Researcher: The target is a YopX domain-containing protein from Secundilactobacillus: MKLKFKAWDRQVNRMCDVTRLEFGHQGNVVGIAVDNYEKGYGLFKNGELESRFELLQYTGLNDIDGKEIYQGYILERRNGQRYIVDFARLDNGTDGYSTAFYLQPTTGSQTPVTFEHSDRIVGNVFDNVELVGTDKPQIKLMSRVKERLATHSAAKDSTKK

The starting design is an 83-residue minibinder: MSKEDFYLAIKPKNVPEEDKKIQREMVKAANRLAEELDLTAEERMDLYYGLIENLAEVASEYPDGGFILELDEDPEEIKKLDQ

The two are predicted to dock like this:
Amino acid sequence: MKLKFKAWDRQVNRMCDVTRLEFGHQGNVVGIAVDNYEKGYGLFKNGELESRFELLQYTGLNDIDGKEIYQGYILERRNGQRYIVDFARLDNGTDGYSTAFYLQPTTGSQTPVTFEHSDRIVGNVFDNVELVGTDKPQIKLMSRVKERLATHSAAKDSTKK
Amino acid sequence: MSKEDFYLAIKPKNVPEEDKKIQREMVKAANRLAEELDLTAEERMDLYYGLIENLAEVASEYPDGGFILELDEDPEEIKKLDQ
Repeated sequence: MKLKFKAWDRQVNRMCDVTRLEFGHQGNVVGIAVDNYEKGYGLFKNGELESRFELLQYTGLNDIDGKEIYQGYILERRNGQRYIVDFARLDNGTDGYSTAFYLQPTTGSQTPVTFEHSDRIVGNVFDNVELVGTDKPQIKLMSRVKERLATHSAAKDSTKK
Repeated sequence: MSKEDFYLAIKPKNVPEEDKKIQREMVKAANRLAEELDLTAEERMDLYYGLIENLAEVASEYPDGGFILELDEDPEEIKKLDQ
């Protein structure tokens, strides 16, 4: 299994494959390279990268058609119910976090569920907002790496001498 | 895709050479462990995120420290029409 990401480019409204991520001292993204970005390879550095790109992590799971499921994707189950793929951070009261990918229902119950083999990708929350309905759940869309770096930076800032 | 290509996927930046050497050896050992023990997808994911977290800790000790994830090792790159 490989680490894989996609990125939604809010400036041009396009889903991109991420080929490289550069992280700085504070756990912020300072560089991103995308593939198939009209002219092949695009490298973007500094400034507004986190406001421009929404990073979407590969879940490690494929849908019934064998397509890779990413964070922010919308799945449809055989009963017609739709779910948004998201990432949850669970604080268990210890030094660590429990994290998992889960499915957030788009309507009805707000209880998250797990993936099923029959689930099929029907879109994503960026291209297909109409599939989400009126009650859009909050989606964190934070990679595990960025979450860990943010935690480390906060601890380092508390007291230093 | 080769194991050597994955070893280059996680690269420290602007840290002392001794730290880079240690991180490179840890990545190699983790990749070897994942293959030799035939780790599950979940076990591999936990192992790789642990390496990234450790590298992030090391990089944060230096003012210009950081790291790079090289993610494109697939010769069948996703076409422009995958969107």

How does it sit?

Modeller: Binder residues 67 to 72 run alongside target residues 19 to 23, pairing through backbone hydrogen bonds. The preceding binder loop holds target His25, while the binder's second helix reaches target Met1, Leu3, Gln57, Arg144 and Arg148. These structures and all the binding effects, however plausible, are only predictions.

Researcher: Binder Glu70 forms a salt bridge with target Arg20, and Leu71 rests against target Phe5, Thr19 and Leu21. Would E70K with L71I be worth keeping?

Modeller: No, predicted binding declines sharply, and no reliable pose emerges. Lysine may repel that arginine, and isoleucine may fit poorly, but their effects cannot be separated.

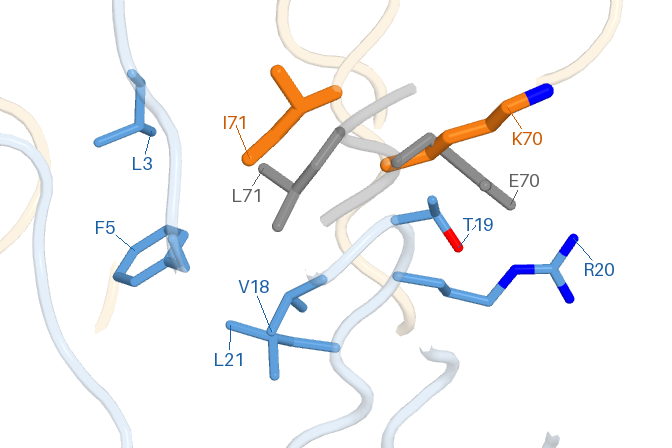
E70K and L71I near target Phe5, Thr19, Arg20 and Leu21, with old side chains gray, new ones orange and target residues blue. Here and below, any dashes link polar atoms that lie close in one sampled model; a bond that most other predictions lack is treated as absent in the text.

Researcher: Binder Met45 touches target Met1, and the backbone of Tyr62 hydrogen-bonds to target His25. How would M45W with Y62R change the interaction?

Modeller: They are expected to weaken it, leaving the binder's placement uncertain. Tryptophan may be too bulky, or arginine may unsettle the loop.

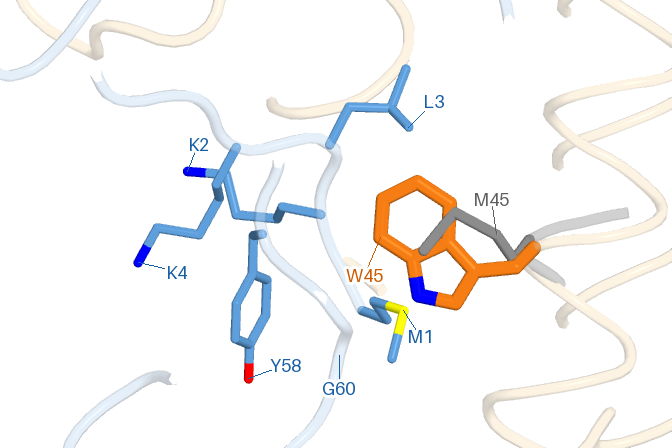
M45W overlaid on the parent pose, near target Met1, Leu3 and Tyr58.

Researcher: Binder Ser60 bonds through its backbone to target His25, and Ile68 lies against target Arg20 and Glu22. With S60G and I68P, is binding predicted to drop?

Modeller: Yes, steeply, with no dependable pose. Proline probably distorts the pairing strand, and glycine may loosen the helix end.

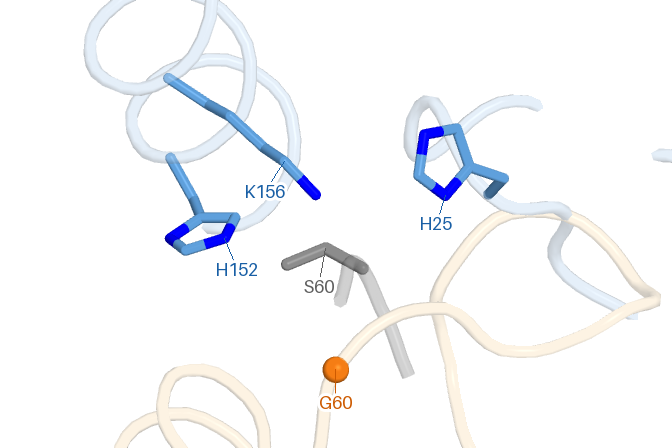
S60G overlaid on the parent pose, near target His25, His152 and Lys156.

Researcher: Binder Gly65 and Leu71 make backbone hydrogen bonds with target His25 and Thr19, respectively. Does the G65Q, L71I mutant enhance binding?

Modeller: No, it greatly reduces predicted binding, and the complex is unresolved. The loop may need glycine's backbone freedom, while isoleucine, which branches close to the backbone, may sit badly at 71.

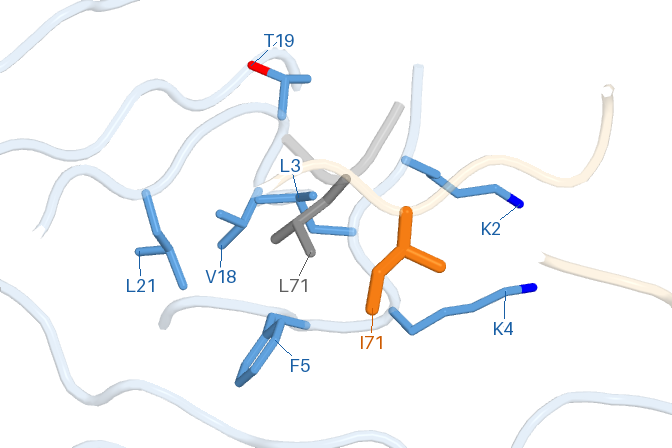
L71I beside target Phe5, Val18, Thr19 and Leu21.

Researcher: Binder Ala59 grazes target His25, and Gln83, at the binder's end, has no lasting contact. Does A59N with Q83W undermine what the parent sequence does well?

Modeller: Yes, severely, in the prediction. No trustworthy pose remains, so contacts cannot explain it, though asparagine is generally less suited to helices than alanine.

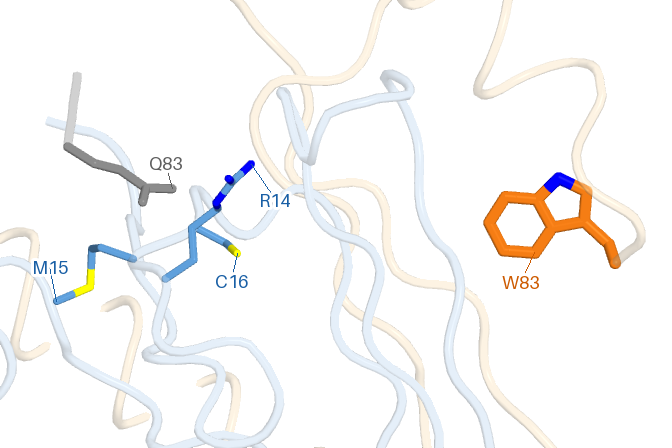
Q83W overlaid on the parent pose, near target Arg14, Met15 and Cys16.

Researcher: L71F replaces the leucine against target Phe5, Thr19 and Leu21, and K80R changes a third-helix residue with no stable contact. How does affinity compare?

Modeller: Predicted affinity closely matches the parent sequence, which stays. Binder Phe71 keeps those contacts and adds target Leu3, Val18 and Arg20. There seems to be room for a ring, but extra contact brings no clear gain.

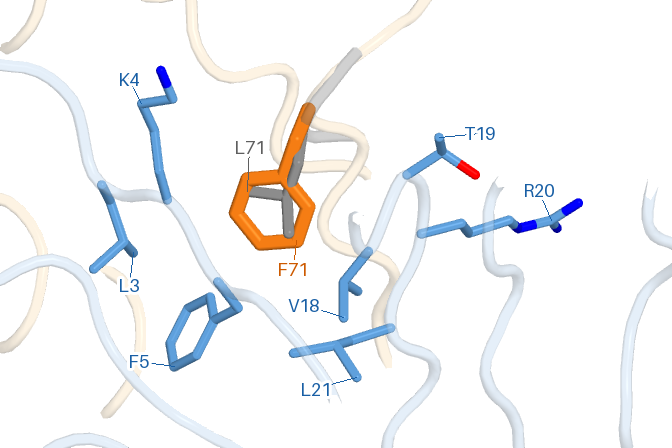
L71F among target Leu3, Phe5, Val18 and Leu21.

Researcher: Binder Phe67 meets target Phe23 through both backbone and side chain, and Ile68 touches target Arg20 and Glu22. Would F67N with I68A be worth adopting?

Modeller: No, computed binding falls heavily, without a convincing pose. Losing two hydrophobic, strand-favoring side chains probably costs both packing and strand stability.

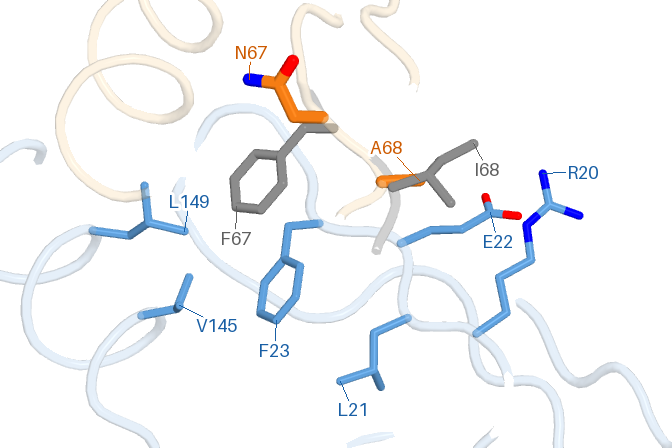
F67N and I68A overlaid on the parent pose, near target Arg20, Glu22 and Phe23.

Researcher: Binder Glu53 forms a salt bridge with target Arg148, and Ser60 has its backbone bond to target His25. What would E53D with S60K do to the interaction?

Modeller: Little change is predicted, so neither is kept. Binder Asp53 retains the bridge, presumably because the charge is conserved, and touches target His152. Lys60 only brushes target His25 and Ser153, suggesting that the backbone bond is dispensable here.

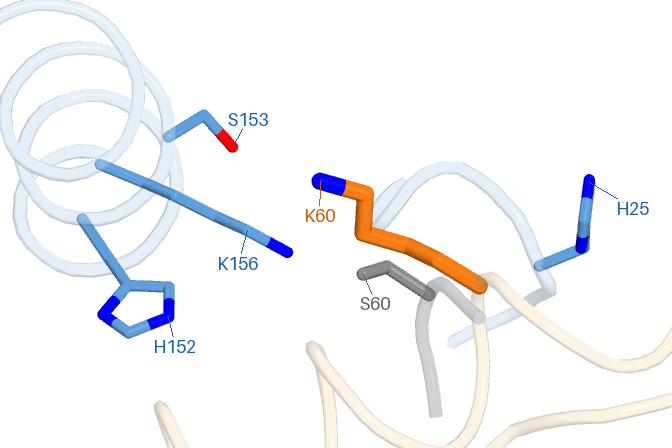
S60K near target His25, His152 and Ser153.

Researcher: The binder's own Met1 has no persistent contact, and its Ala59 skims target His25. Assume M1F and A59L are introduced. Is binding predicted to drop?

Modeller: Yes, by a lot, and no clear docking emerges. Leucine might crowd that histidine, but the cause is uncertain.

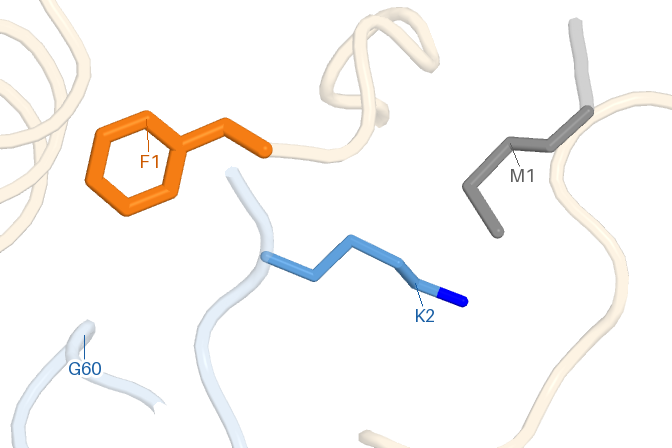
M1F overlaid on the parent pose, near target Lys2 and Gly60.

Researcher: In the binder's second helix, Tyr48 has no regular contact and Glu57 touches target His152. Does the Y48F, E57K mutant enhance binding?

Modeller: Yes, it enhances predicted binding and becomes the parent sequence. Binder Phe48 settles against target Leu3 and Phe5, while Lys57 has no stable partner. The pose shifts: binder Glu42 reaches target Thr99, and binder Asp46 loses its salt bridge to target Arg144. Removing the hydroxyl plausibly suits the hydrophobic patch, though the charge reversal may also contribute.

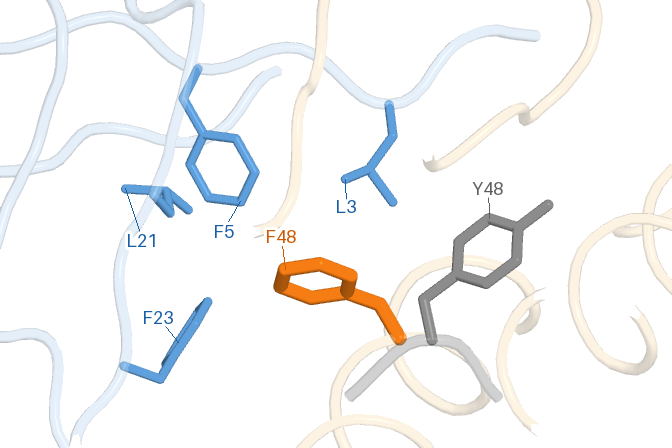
Y48F near target Leu3, Phe5, Leu21 and Phe23, with the earlier binder overlaid on the mutant's pose.

Researcher: Binder Ala59 now rests on target His25, and Gly66 lightly touches target Phe23, Gly24 and His25. Does A59N with G66N undermine this arrangement?

Modeller: Yes, modelled binding suffers badly, with no credible pose. Asparagine at 59 is again a suspect, and a side chain at 66 may crowd the start of the strand.

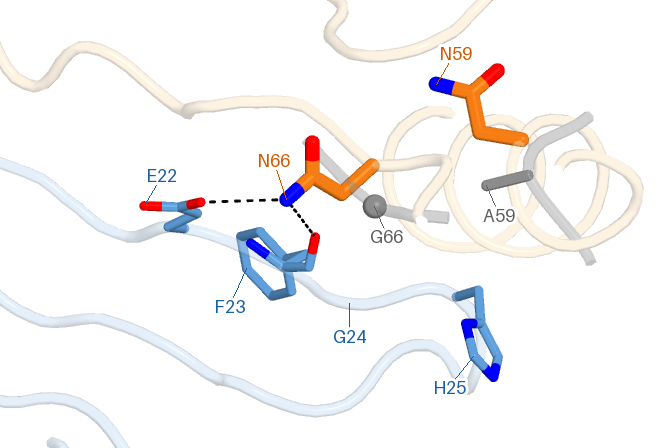
A59N and G66N near target Phe23, Gly24 and His25.

Researcher: Binder Arg44 lies against target Met1, and Ala59 against target His25. How does the R44H, A59T mutant compare in affinity?

Modeller: It is predicted to far outperform the parent sequence, and both mutations carry forward. Binder Thr59 keeps the packing and adds a hydrogen bond to the backbone of target His25, while His44 hardly reaches target Met1. Binder Phe6 and Met45 gain contact with that methionine, and Ala56 with target Gln26. Threonine may offer a compact, well-placed donor that asparagine and leucine cannot, although R44H could share the credit.

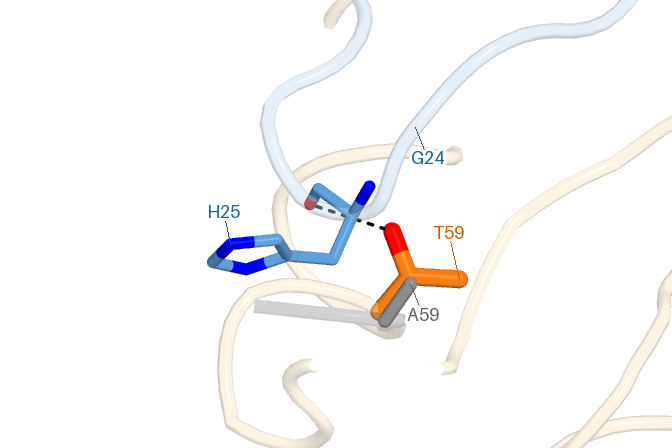
A59T beside target Gly24 and His25.

Researcher: Binder Phe67 sits against target Phe23, and Leu69 against target Leu3 and Leu21. Would F67M with L69M be worth keeping?

Modeller: No, predicted binding declines greatly. The backbone bonds survive and Met67 still touches target Phe23, but Met69 loses its packing with target Leu21, and binder Phe48 leaves target Phe5. Flexible methionines probably fill this surface less snugly.

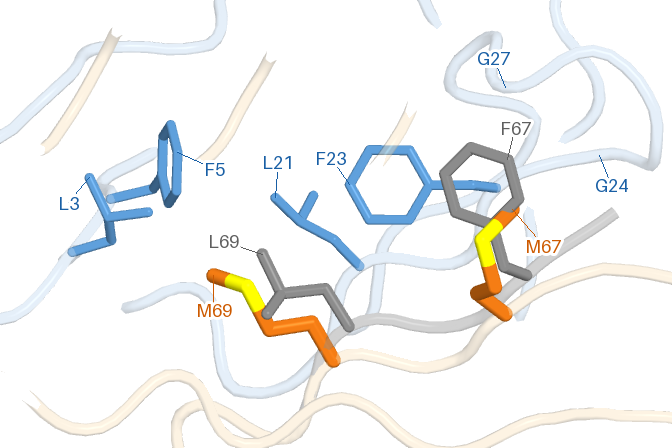
F67M and L69M near target Leu3, Phe5, Leu21 and Phe23.

Researcher: Binder Phe6 contacts target Met1, and Ile68 spans target Arg20 and Glu22. How would F6L with I68G change the interaction?

Modeller: They are expected to weaken it greatly. Leu6 makes a backbone bond with target Met1 and touches target Lys4, but Gly68 scarcely meets the target strand. Glycine likely sacrifices packing and rigidity, though F6L may matter too.

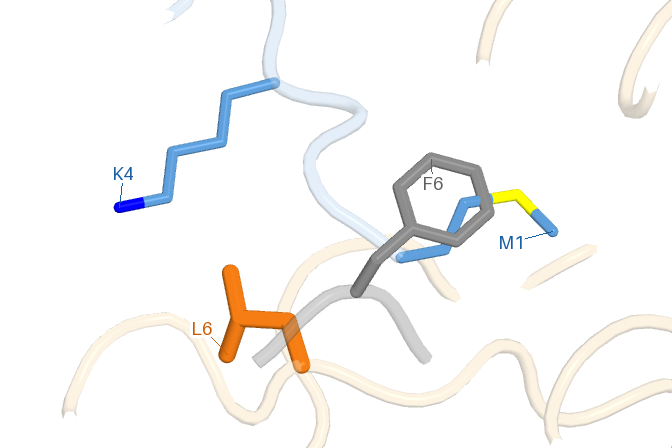
F6L near target Met1 and Lys4, with the earlier binder overlaid on the mutant's pose.

Researcher: Binder Glu4 hydrogen-bonds to the backbones of target Met1 and Lys2, and Pro63 grazes target His25. Given E4F and P63A, is binding predicted to drop?

Modeller: Yes, sharply. Phe4 trades those bonds for contact with target Leu3, and Ala63 has no lasting contact. The lost bonds, a floppier loop or both could be responsible.

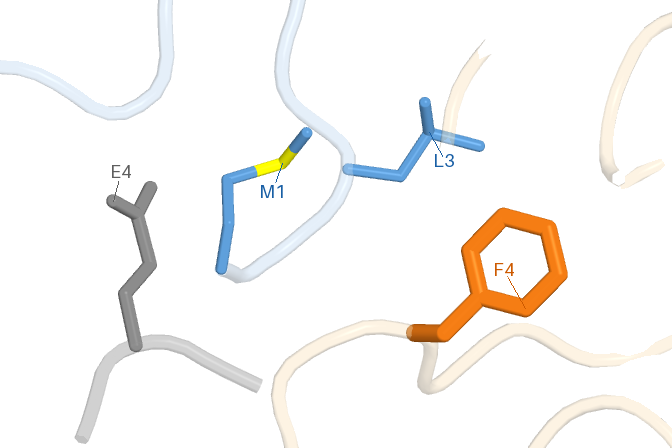
E4F near target Met1 and Leu3, with the earlier binder overlaid on the mutant's pose.

Researcher: Binder Ala56 touches target Gln26, and Phe67 touches target Phe23. Does the A56Q, F67Y mutant enhance binding?

Modeller: No, computed binding is much reduced. Tyr67 keeps the old contacts and Gln56 bonds to the backbones of target His25 and Gly27. However, binder Thr59 loses that histidine, and binder Ile52 loses target Phe23. The larger side chains may displace more useful interactions.

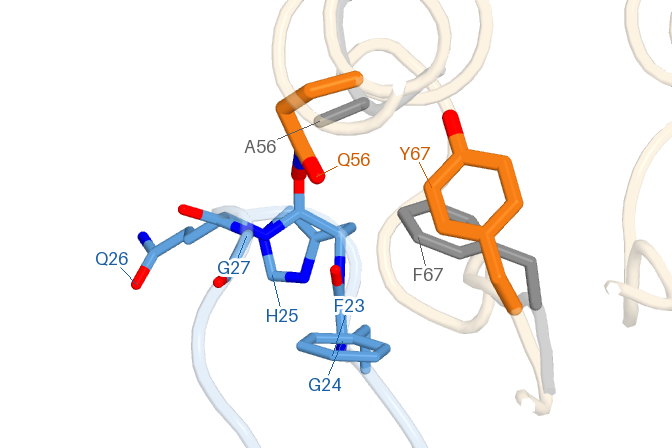
A56Q and F67Y near target Phe23, His25, Gln26 and Gly27.

Researcher: Binder Pro63 brushes target His25, and Phe67 pairs with target Phe23. Does P63L with F67I undermine the parent sequence's hold?

Modeller: Yes, the predicted loss is large, and no pose is well defined. Isoleucine may be a poor substitute for the flat ring, and the loop may miss proline's stiffness.

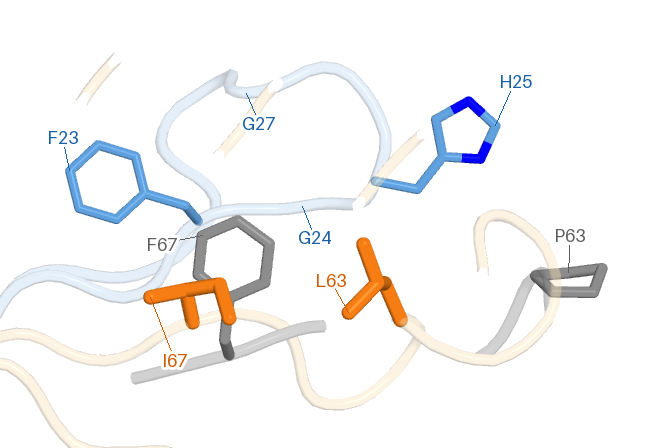
P63L and F67I near target Phe23, Gly24 and His25.

Researcher: Binder Gly65 bonds to the backbone of target His25, and Leu71 nestles among target Leu3, Phe5, Val18 and Thr19. How does the G65H, L71V mutant compare in affinity?

Modeller: Its predicted affinity falls far short, with no reliable placement. Histidine may strain the loop, and valine shares the early branching of isoleucine, which leucine and phenylalanine lack.

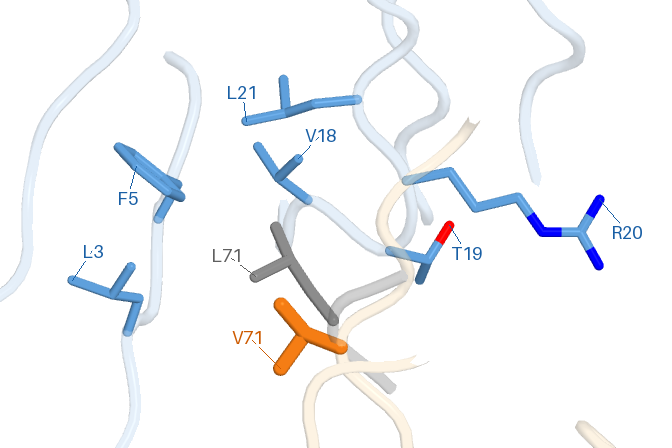
L71V among target Leu3, Phe5, Val18 and Thr19.

Researcher: Which design comes out best overall?

Modeller: The one carrying R44H, Y48F, E57K and A59T, which has a confidently modelled interface and is predicted to bind far better than the start: MSKEDFYLAIKPKNVPEEDKKIQREMVKAANRLAEELDLTAEEHMDLFYGLIENLAKVTSEYPDGGFILELDEDPEEIKKLDQ

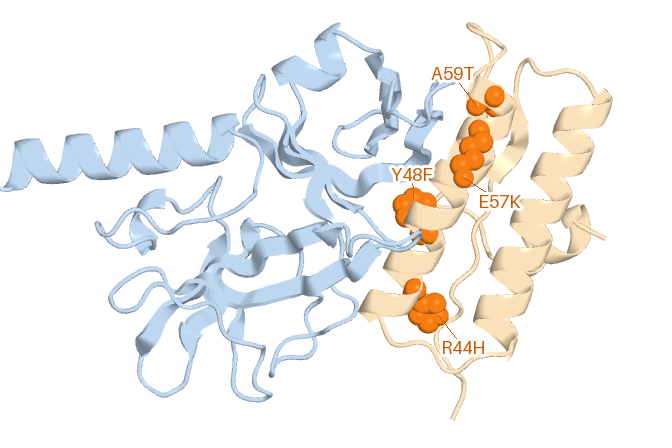
The final complex, with the target pale blue, the binder pale orange and side chains that differ from the start as orange spheres.

Researcher: What does this target want from a binder?

Modeller: The predictions favor a strand paired with target Thr19 through Phe23. On the binder, that means phenylalanine at 67, isoleucine at 68, leucine at 69, an acid at 70 facing target Arg20, and leucine or phenylalanine at 71.

They also favor a helix that places Phe48 on target Leu3 and Phe5, and the small hydroxyl-bearing Thr59 beside target His25, with alanine nearby at 56. In the final pose, binder Met45 and Tyr49 meet target Gln57, binder Glu42 and Asp46 engage target Thr99, and binder Glu53 pairs with target Arg89. Binder Glu4 holds the target's amino terminus.

They disfavor proline or very small residues at binder position 68, isoleucine or valine at 71, asparagine or leucine at 59, and replacing Gly65, Gly66 or Phe67. Because the mutations come in pairs, each of these single-position preferences remains an inference.